Antibody Fv design against cytochrome b-c1 complex subunit 7 from Pezizales

Target sequence (possibly one domain of the protein): MSLAPVKNMLQKVWSTRTGSILREKYKDLAGYRKIGLLGDDLISEEDPVVQQALKRLPPKASYDRVYRMRRAMQCSLSHTLLPPNEQTKPEEDIPYLQPYINELLREKAEREELDALSKRK

Starting Fv: VH: QVQLQESGPGLVKPSETLSLTCTVSGYSISDGVIWGWIRQPPGKGLEWIGSIYFGVDTGYNPSLKTRVTISVDTSKNQFSLKLSSVTAADTAVYYCARDYNEYIDGYDLFVGILGIWGQGTMVTVSS VL: QSALTQPPSASGSPGQSVTISCTGTSSDVEIMDYLSWYQQHPGKAPKLMIYEASRRPSGVPDRFSGSKSGNTASLTVSGLQAEDEADYYCSSLAGRYTYVFGGGTKLTVL

The site centred on the target loop Asp93–Tyr96 and the helix after it. Binder residues carry H: (heavy) or L: (light), target residues have no prefix, and numbering is sequential along each chain. Initially, L:Arg96 formed salt bridges with Asp40 and Asp93, L:Tyr34 and L:Leu93 rested on Pro95, and H:Glu102 and L:Glu52 paired with Arg106. All structures and outcomes here were computed, and none was confirmed by experiment.

Step 1. H:F110Y, L:M32Y and L:D33P were applied to the starting design. H:Phe110 had grazed Asn102, L:Met32 had no stable contact, and L:Asp33 lay against Pro99. Predicted engagement with the target intensified, and this variant became the current lead. In a shifted pose, H:Tyr110 packed on Gln98 and hydrogen-bonded through its backbone to Asn102. L:Pro33 stayed on Pro99, perhaps suiting that nonpolar ring better than a carboxylate, while L:Tyr32 made no lasting contact. L:Glu52 gained a hydrogen bond to Asn102, and L:Arg55 lost its salt bridge with Glu103. No single change could be credited.

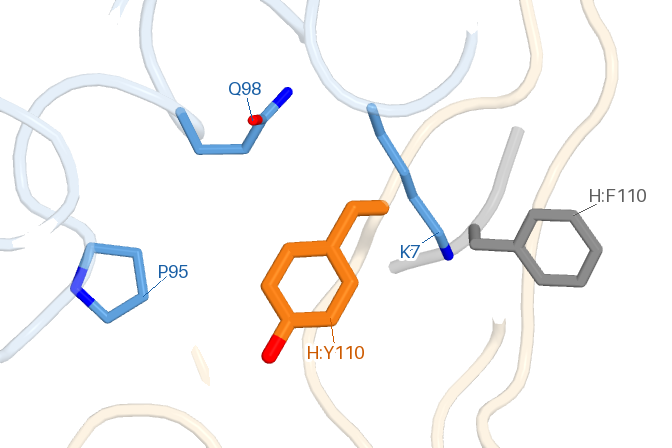
H:F110Y near Lys7, Pro95 and Gln98, with the old side chain gray (overlaid on the new pose), the new one orange and target residues blue. Here and below, any dashes link polar atoms that lie close in one sampled model; the text counts only contacts that most of the models share.

Step 2. H:G32A and H:V56Y altered residues without stable contacts, while H:L109H replaced a leucine lying across Asn102, Leu105 and Arg106. Judged against the current lead, the trio conferred greatly diminished predicted binding and was dropped. No reliable pose emerged. Polar histidine may have fitted the leucine's nonpolar seat poorly, though either accompanying change could have contributed.

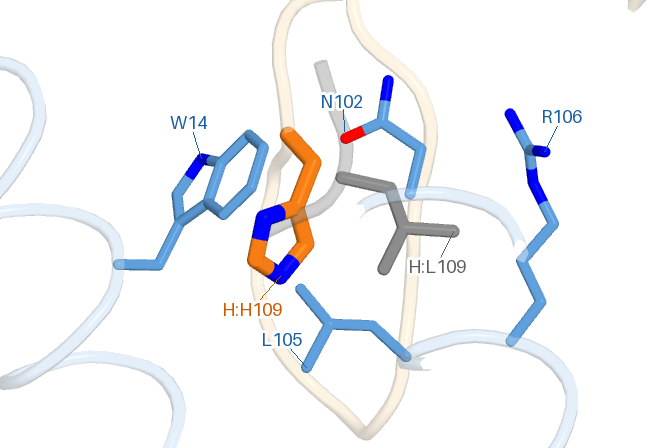
H:L109H with Asn102, Leu105 and Arg106.

Step 3. H:L109K changed the same leucine, alongside H:N101Q, at a residue with no regular contact, and L:G95R, at a glycine skimming Pro90, Glu91, Asp93 and Ile94. This binder was predicted to engage the target far less tightly than the current lead and was discarded. Its placement was uncertain. Lysine could have been repelled by Arg106, or arginine could have crowded the glycine's space.

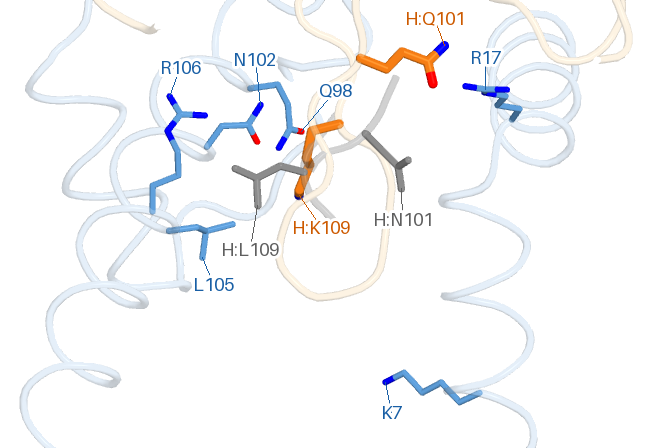
H:L109K and H:N101Q with Lys7, Asn102, Leu105 and Arg106.

Step 4. H:E102K, L:R55Y and L:R96D altered three charges. H:Glu102 had paired with Arg106, and L:Arg55 lay against that arginine despite their like charge. L:Arg96 had bridged Asp40 and Asp93, packed on Gly39 and Pro95, and shared a backbone hydrogen bond with Asp93. When these changes were introduced, the modelled complex was much weaker, so none was kept. No dependable pose remained; the two charge reversals probably turned attraction into repulsion.

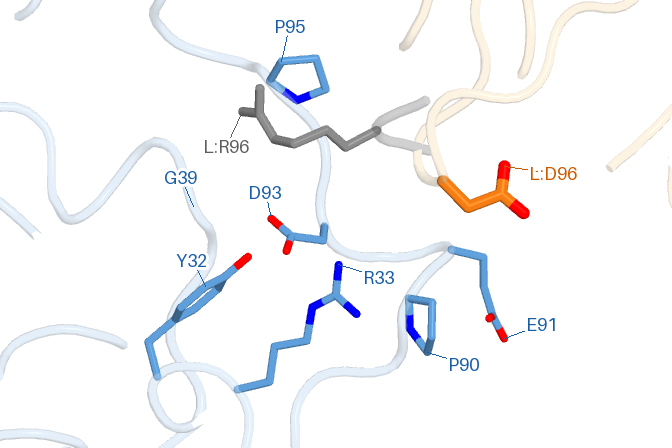
L:R96D with Gly39, Asp93 and Pro95.

Step 5. H:I104W, H:Y110H and L:G95H came together. H:Ile104 had packed on Arg106 and Ala109, H:Tyr110 had contacted Gln98 and Asn102, and L:Gly95 had skimmed the stretch from Pro90 to Ile94. With these adopted, the target was expected to be held much more weakly, and the current lead stayed. The binder could not be placed confidently. Bulky rings replacing isoleucine and glycine may have been hard to accommodate.

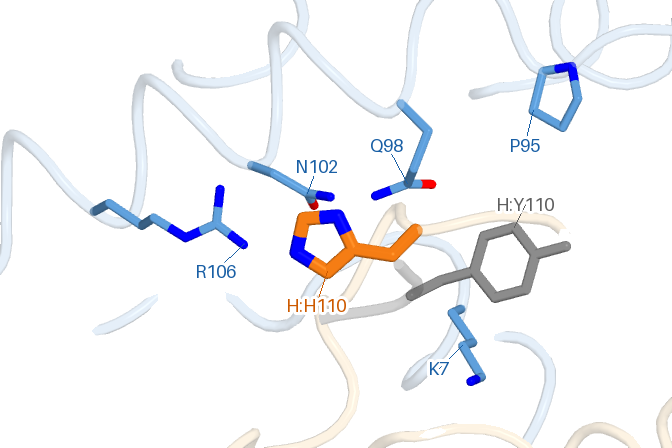
H:Y110H near Pro95, Gln98 and Asn102, with the variant overlaid on the earlier pose.

Step 6. L:Y99W enlarged an aromatic residue that had no stable target contact. The variant's predicted engagement remained about steady, and the change was not retained. Although the pose moved, tryptophan also stayed off the target, which probably explained the indifference.

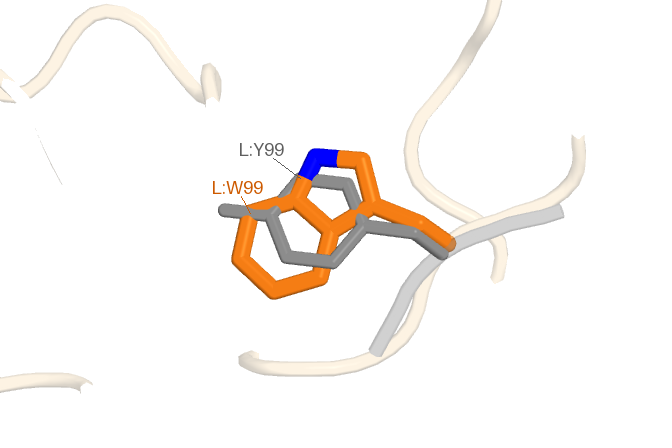
L:Y99W, with no target residue close enough to draw.

Step 7. H:I104L, H:D105K and L:Y51E replaced the isoleucine on Arg106 and Ala109, an aspartate near the like-charged Glu112, and a framework tyrosine brushing Arg106. Against the current lead, they conferred diminished predicted binding and were set aside. The pose shifted, H:Leu104 settled on Ile101 and Asn102, and neither new charge found a partner. H:Leu109 lost its packing on Asn102, and H:Tyr110 its packing on Gln98, suggesting that CDR-H3 sat less well on the helix.

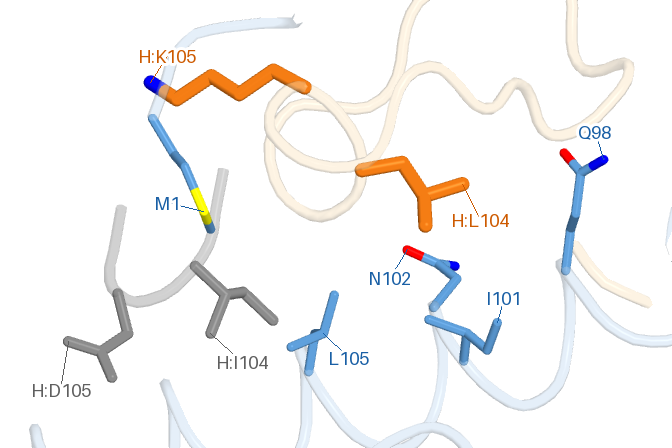
H:I104L and H:D105K near Ile101, Asn102 and Leu105, with the old binder overlaid on the new pose.

Step 8. H:D105E lengthened the acidic side chain near Glu112. The binder bearing it was predicted to engage about as tightly as the current lead, which was retained. Glutamate reached Ala109 in a shifted pose, but touching so small a side chain apparently added little.

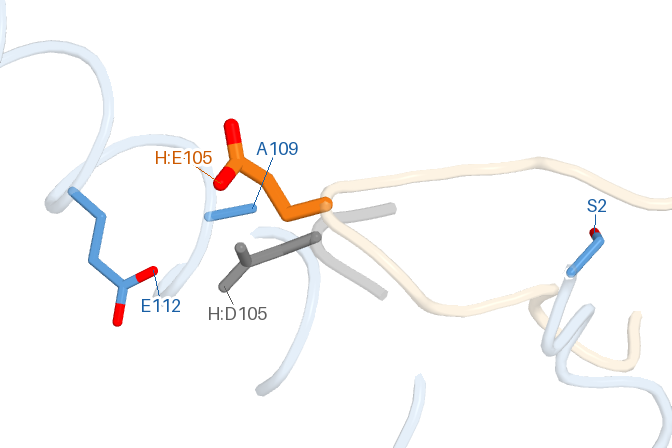
H:D105E with Ala109 and Glu112.

Step 9. H:V33K and L:T98M changed residues with no persistent contact, and H:Y107H changed a tyrosine resting on Leu105. When they were introduced, the modelled complex was tighter, and the variant became the current lead. L:Met98 packed on Pro90, H:His107 only grazed Leu105, and H:Lys33 made no stable contact. As the pose shifted, H:Tyr110 reached Pro95 and L:Tyr32 reached Tyr96. Broader nonpolar coverage around the target loop may have helped, though the changes were not separated.

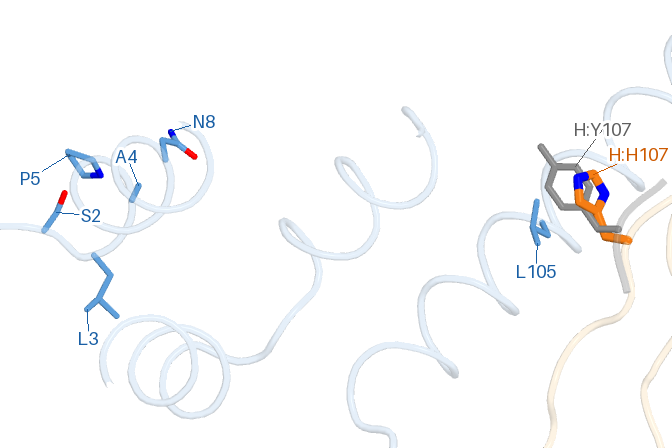
H:Y107H with Pro5, Asn8 and Leu105.

Step 10. H:G55F, H:V56M and H:L109S were combined. H:Gly55 had brushed Asp28, H:Val56 had brushed Lys27 and Asp28, and H:Leu109 had covered Asn102, Leu105 and Arg106. If adopted, they were predicted to hold the target more weakly, so they were left out. In the altered pose, H:Phe55 found no partner, while H:Met56 and H:Ser109 made only glancing contacts. H:Ile104 gained Asn102 and Leu105, and H:Asp105 gained Lys108, but L:Tyr34 lost Ile94. As in steps 2 and 3, losing the leucine's nonpolar packing was a plausible cause.

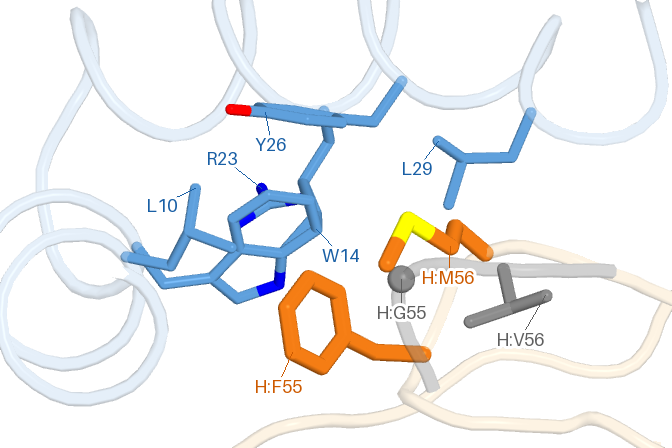
H:V56M and H:G55F near Arg23, Tyr26 and Leu29, with the old binder overlaid on the new pose.

Step 11. L:Y34I replaced a tyrosine that packed on Ile94, Pro95 and Pro99 and hydrogen-bonded to the Pro95 backbone. Predicted engagement faded sharply, and tyrosine was kept. Isoleucine still touched both prolines but lost Ile94 and the hydrogen bond. Hydrophobicity alone seemed insufficient here without the ring's reach and its hydroxyl.

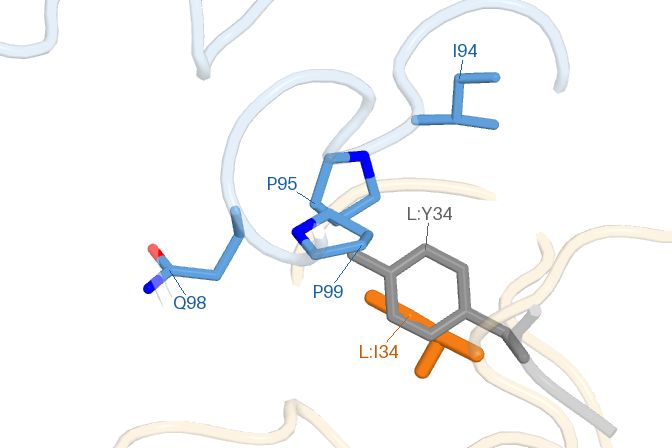
L:Y34I with Ile94, Pro95 and Pro99.

Step 12. H:I113A shortened a CDR-H3 residue with no stable target contact. Judged against the current lead, it conferred improved predicted binding and was carried forward. Alanine made no contact either, but the pose shifted and L:Arg55 regained its salt bridge with Glu103. The effect was presumably indirect, perhaps through how the loop settled within the Fv.

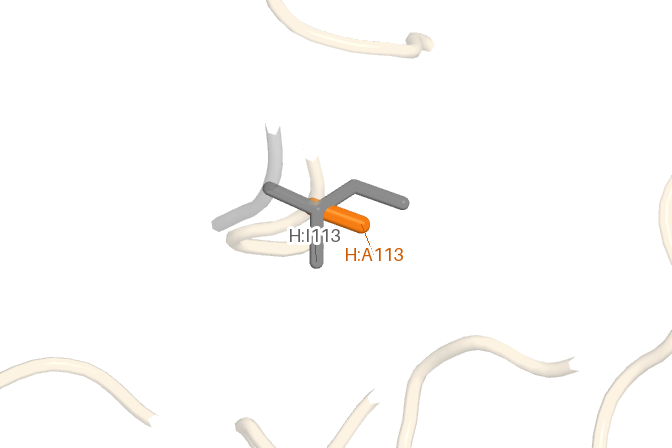
H:I113A, with the old binder overlaid on the new pose and no target residue close enough to draw.

Step 13. H:Y53M, L:Y51D and L:G95A altered residues that lightly touched Pro5, Arg106 and the Pro90–Ile94 stretch, respectively. This binder was expected to engage less tightly than the current lead and was not kept. L:Ala95 packed on Glu91, L:Asp51 merely brushed Arg106, and H:Met53 had no stable contact. The pose moved, breaking the L:Arg55–Glu103 bridge and parting L:Leu93 from Pro95; those losses may have outweighed the added packing.

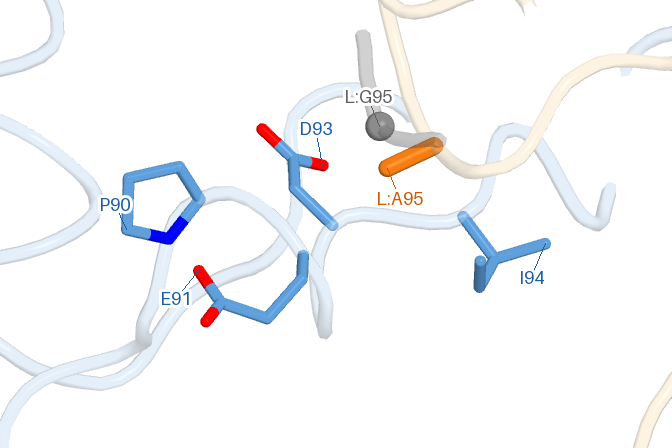
L:G95A with Pro90, Glu91, Asp93 and Ile94.

Step 14. L:Y32H replaced a tyrosine lying on Ile94 and Tyr96. With it introduced, the modelled complex was essentially no different, and the current lead stood. Histidine kept only Ile94 in a shifted pose, suggesting that the Tyr96 contact was dispensable.

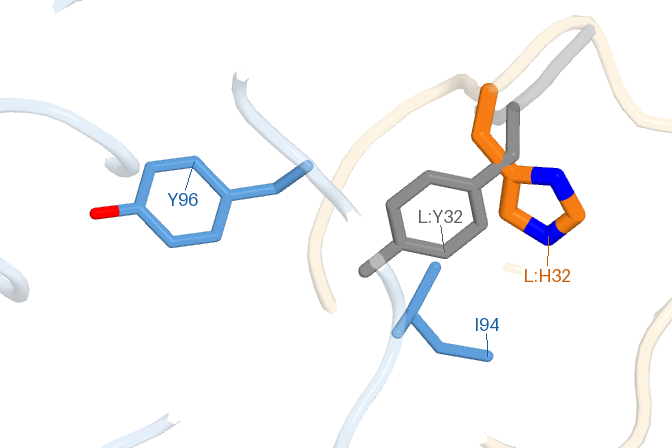
L:Y32H with Ile94 and Tyr96.

The best design came from step 12 and carried H:V33K, H:Y107H, H:F110Y, H:I113A, L:M32Y, L:D33P and L:T98M. Its interface was modelled with confidence, and its predicted binding was far better than the starting design's.

Final Fv: VH: QVQLQESGPGLVKPSETLSLTCTVSGYSISDGKIWGWIRQPPGKGLEWIGSIYFGVDTGYNPSLKTRVTISVDTSKNQFSLKLSSVTAADTAVYYCARDYNEYIDGHDLYVGALGIWGQGTMVTVSS VL: QSALTQPPSASGSPGQSVTISCTGTSSDVEIYPYLSWYQQHPGKAPKLMIYEASRRPSGVPDRFSGSKSGNTASLTVSGLQAEDEADYYCSSLAGRYMYVFGGGTKLTVL

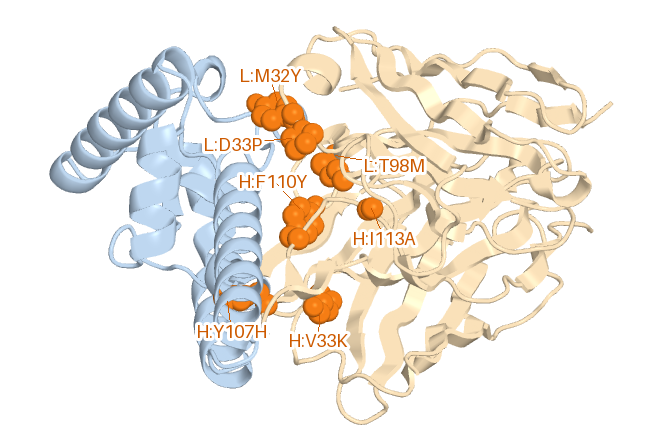
The final complex, with the target pale blue, the binder pale orange and side chains that differ from the start as orange spheres.

The predictions favored a binder that covered the target's Ile94, Pro95 and Pro99 and gripped the helix around Arg106. The clearest requirement was L:Tyr34, combining aromatic packing with a hydrogen bond to the target backbone. Evidence from combined changes also favored nonpolar H:Leu109 and H:Ile104 on the helix, H:Tyr110 by Gln98 and Asn102, L:Pro33 on Pro99, and L:Met98 on Pro90. The favored charges were complementary: L:Arg96 facing Asp40 and Asp93, and H:Glu102 and L:Glu52 facing Arg106. Away from the target, alanine was preferred to isoleucine at H:113.

The predictions argued against isoleucine at L:34 and, less conclusively because other changes accompanied them, against reversed salt-bridge charges, polar residues at H:109, acids at L:51 and anything larger than glycine at L:95. L:Y99W, H:D105E and L:Y32H were tolerated without predicted benefit.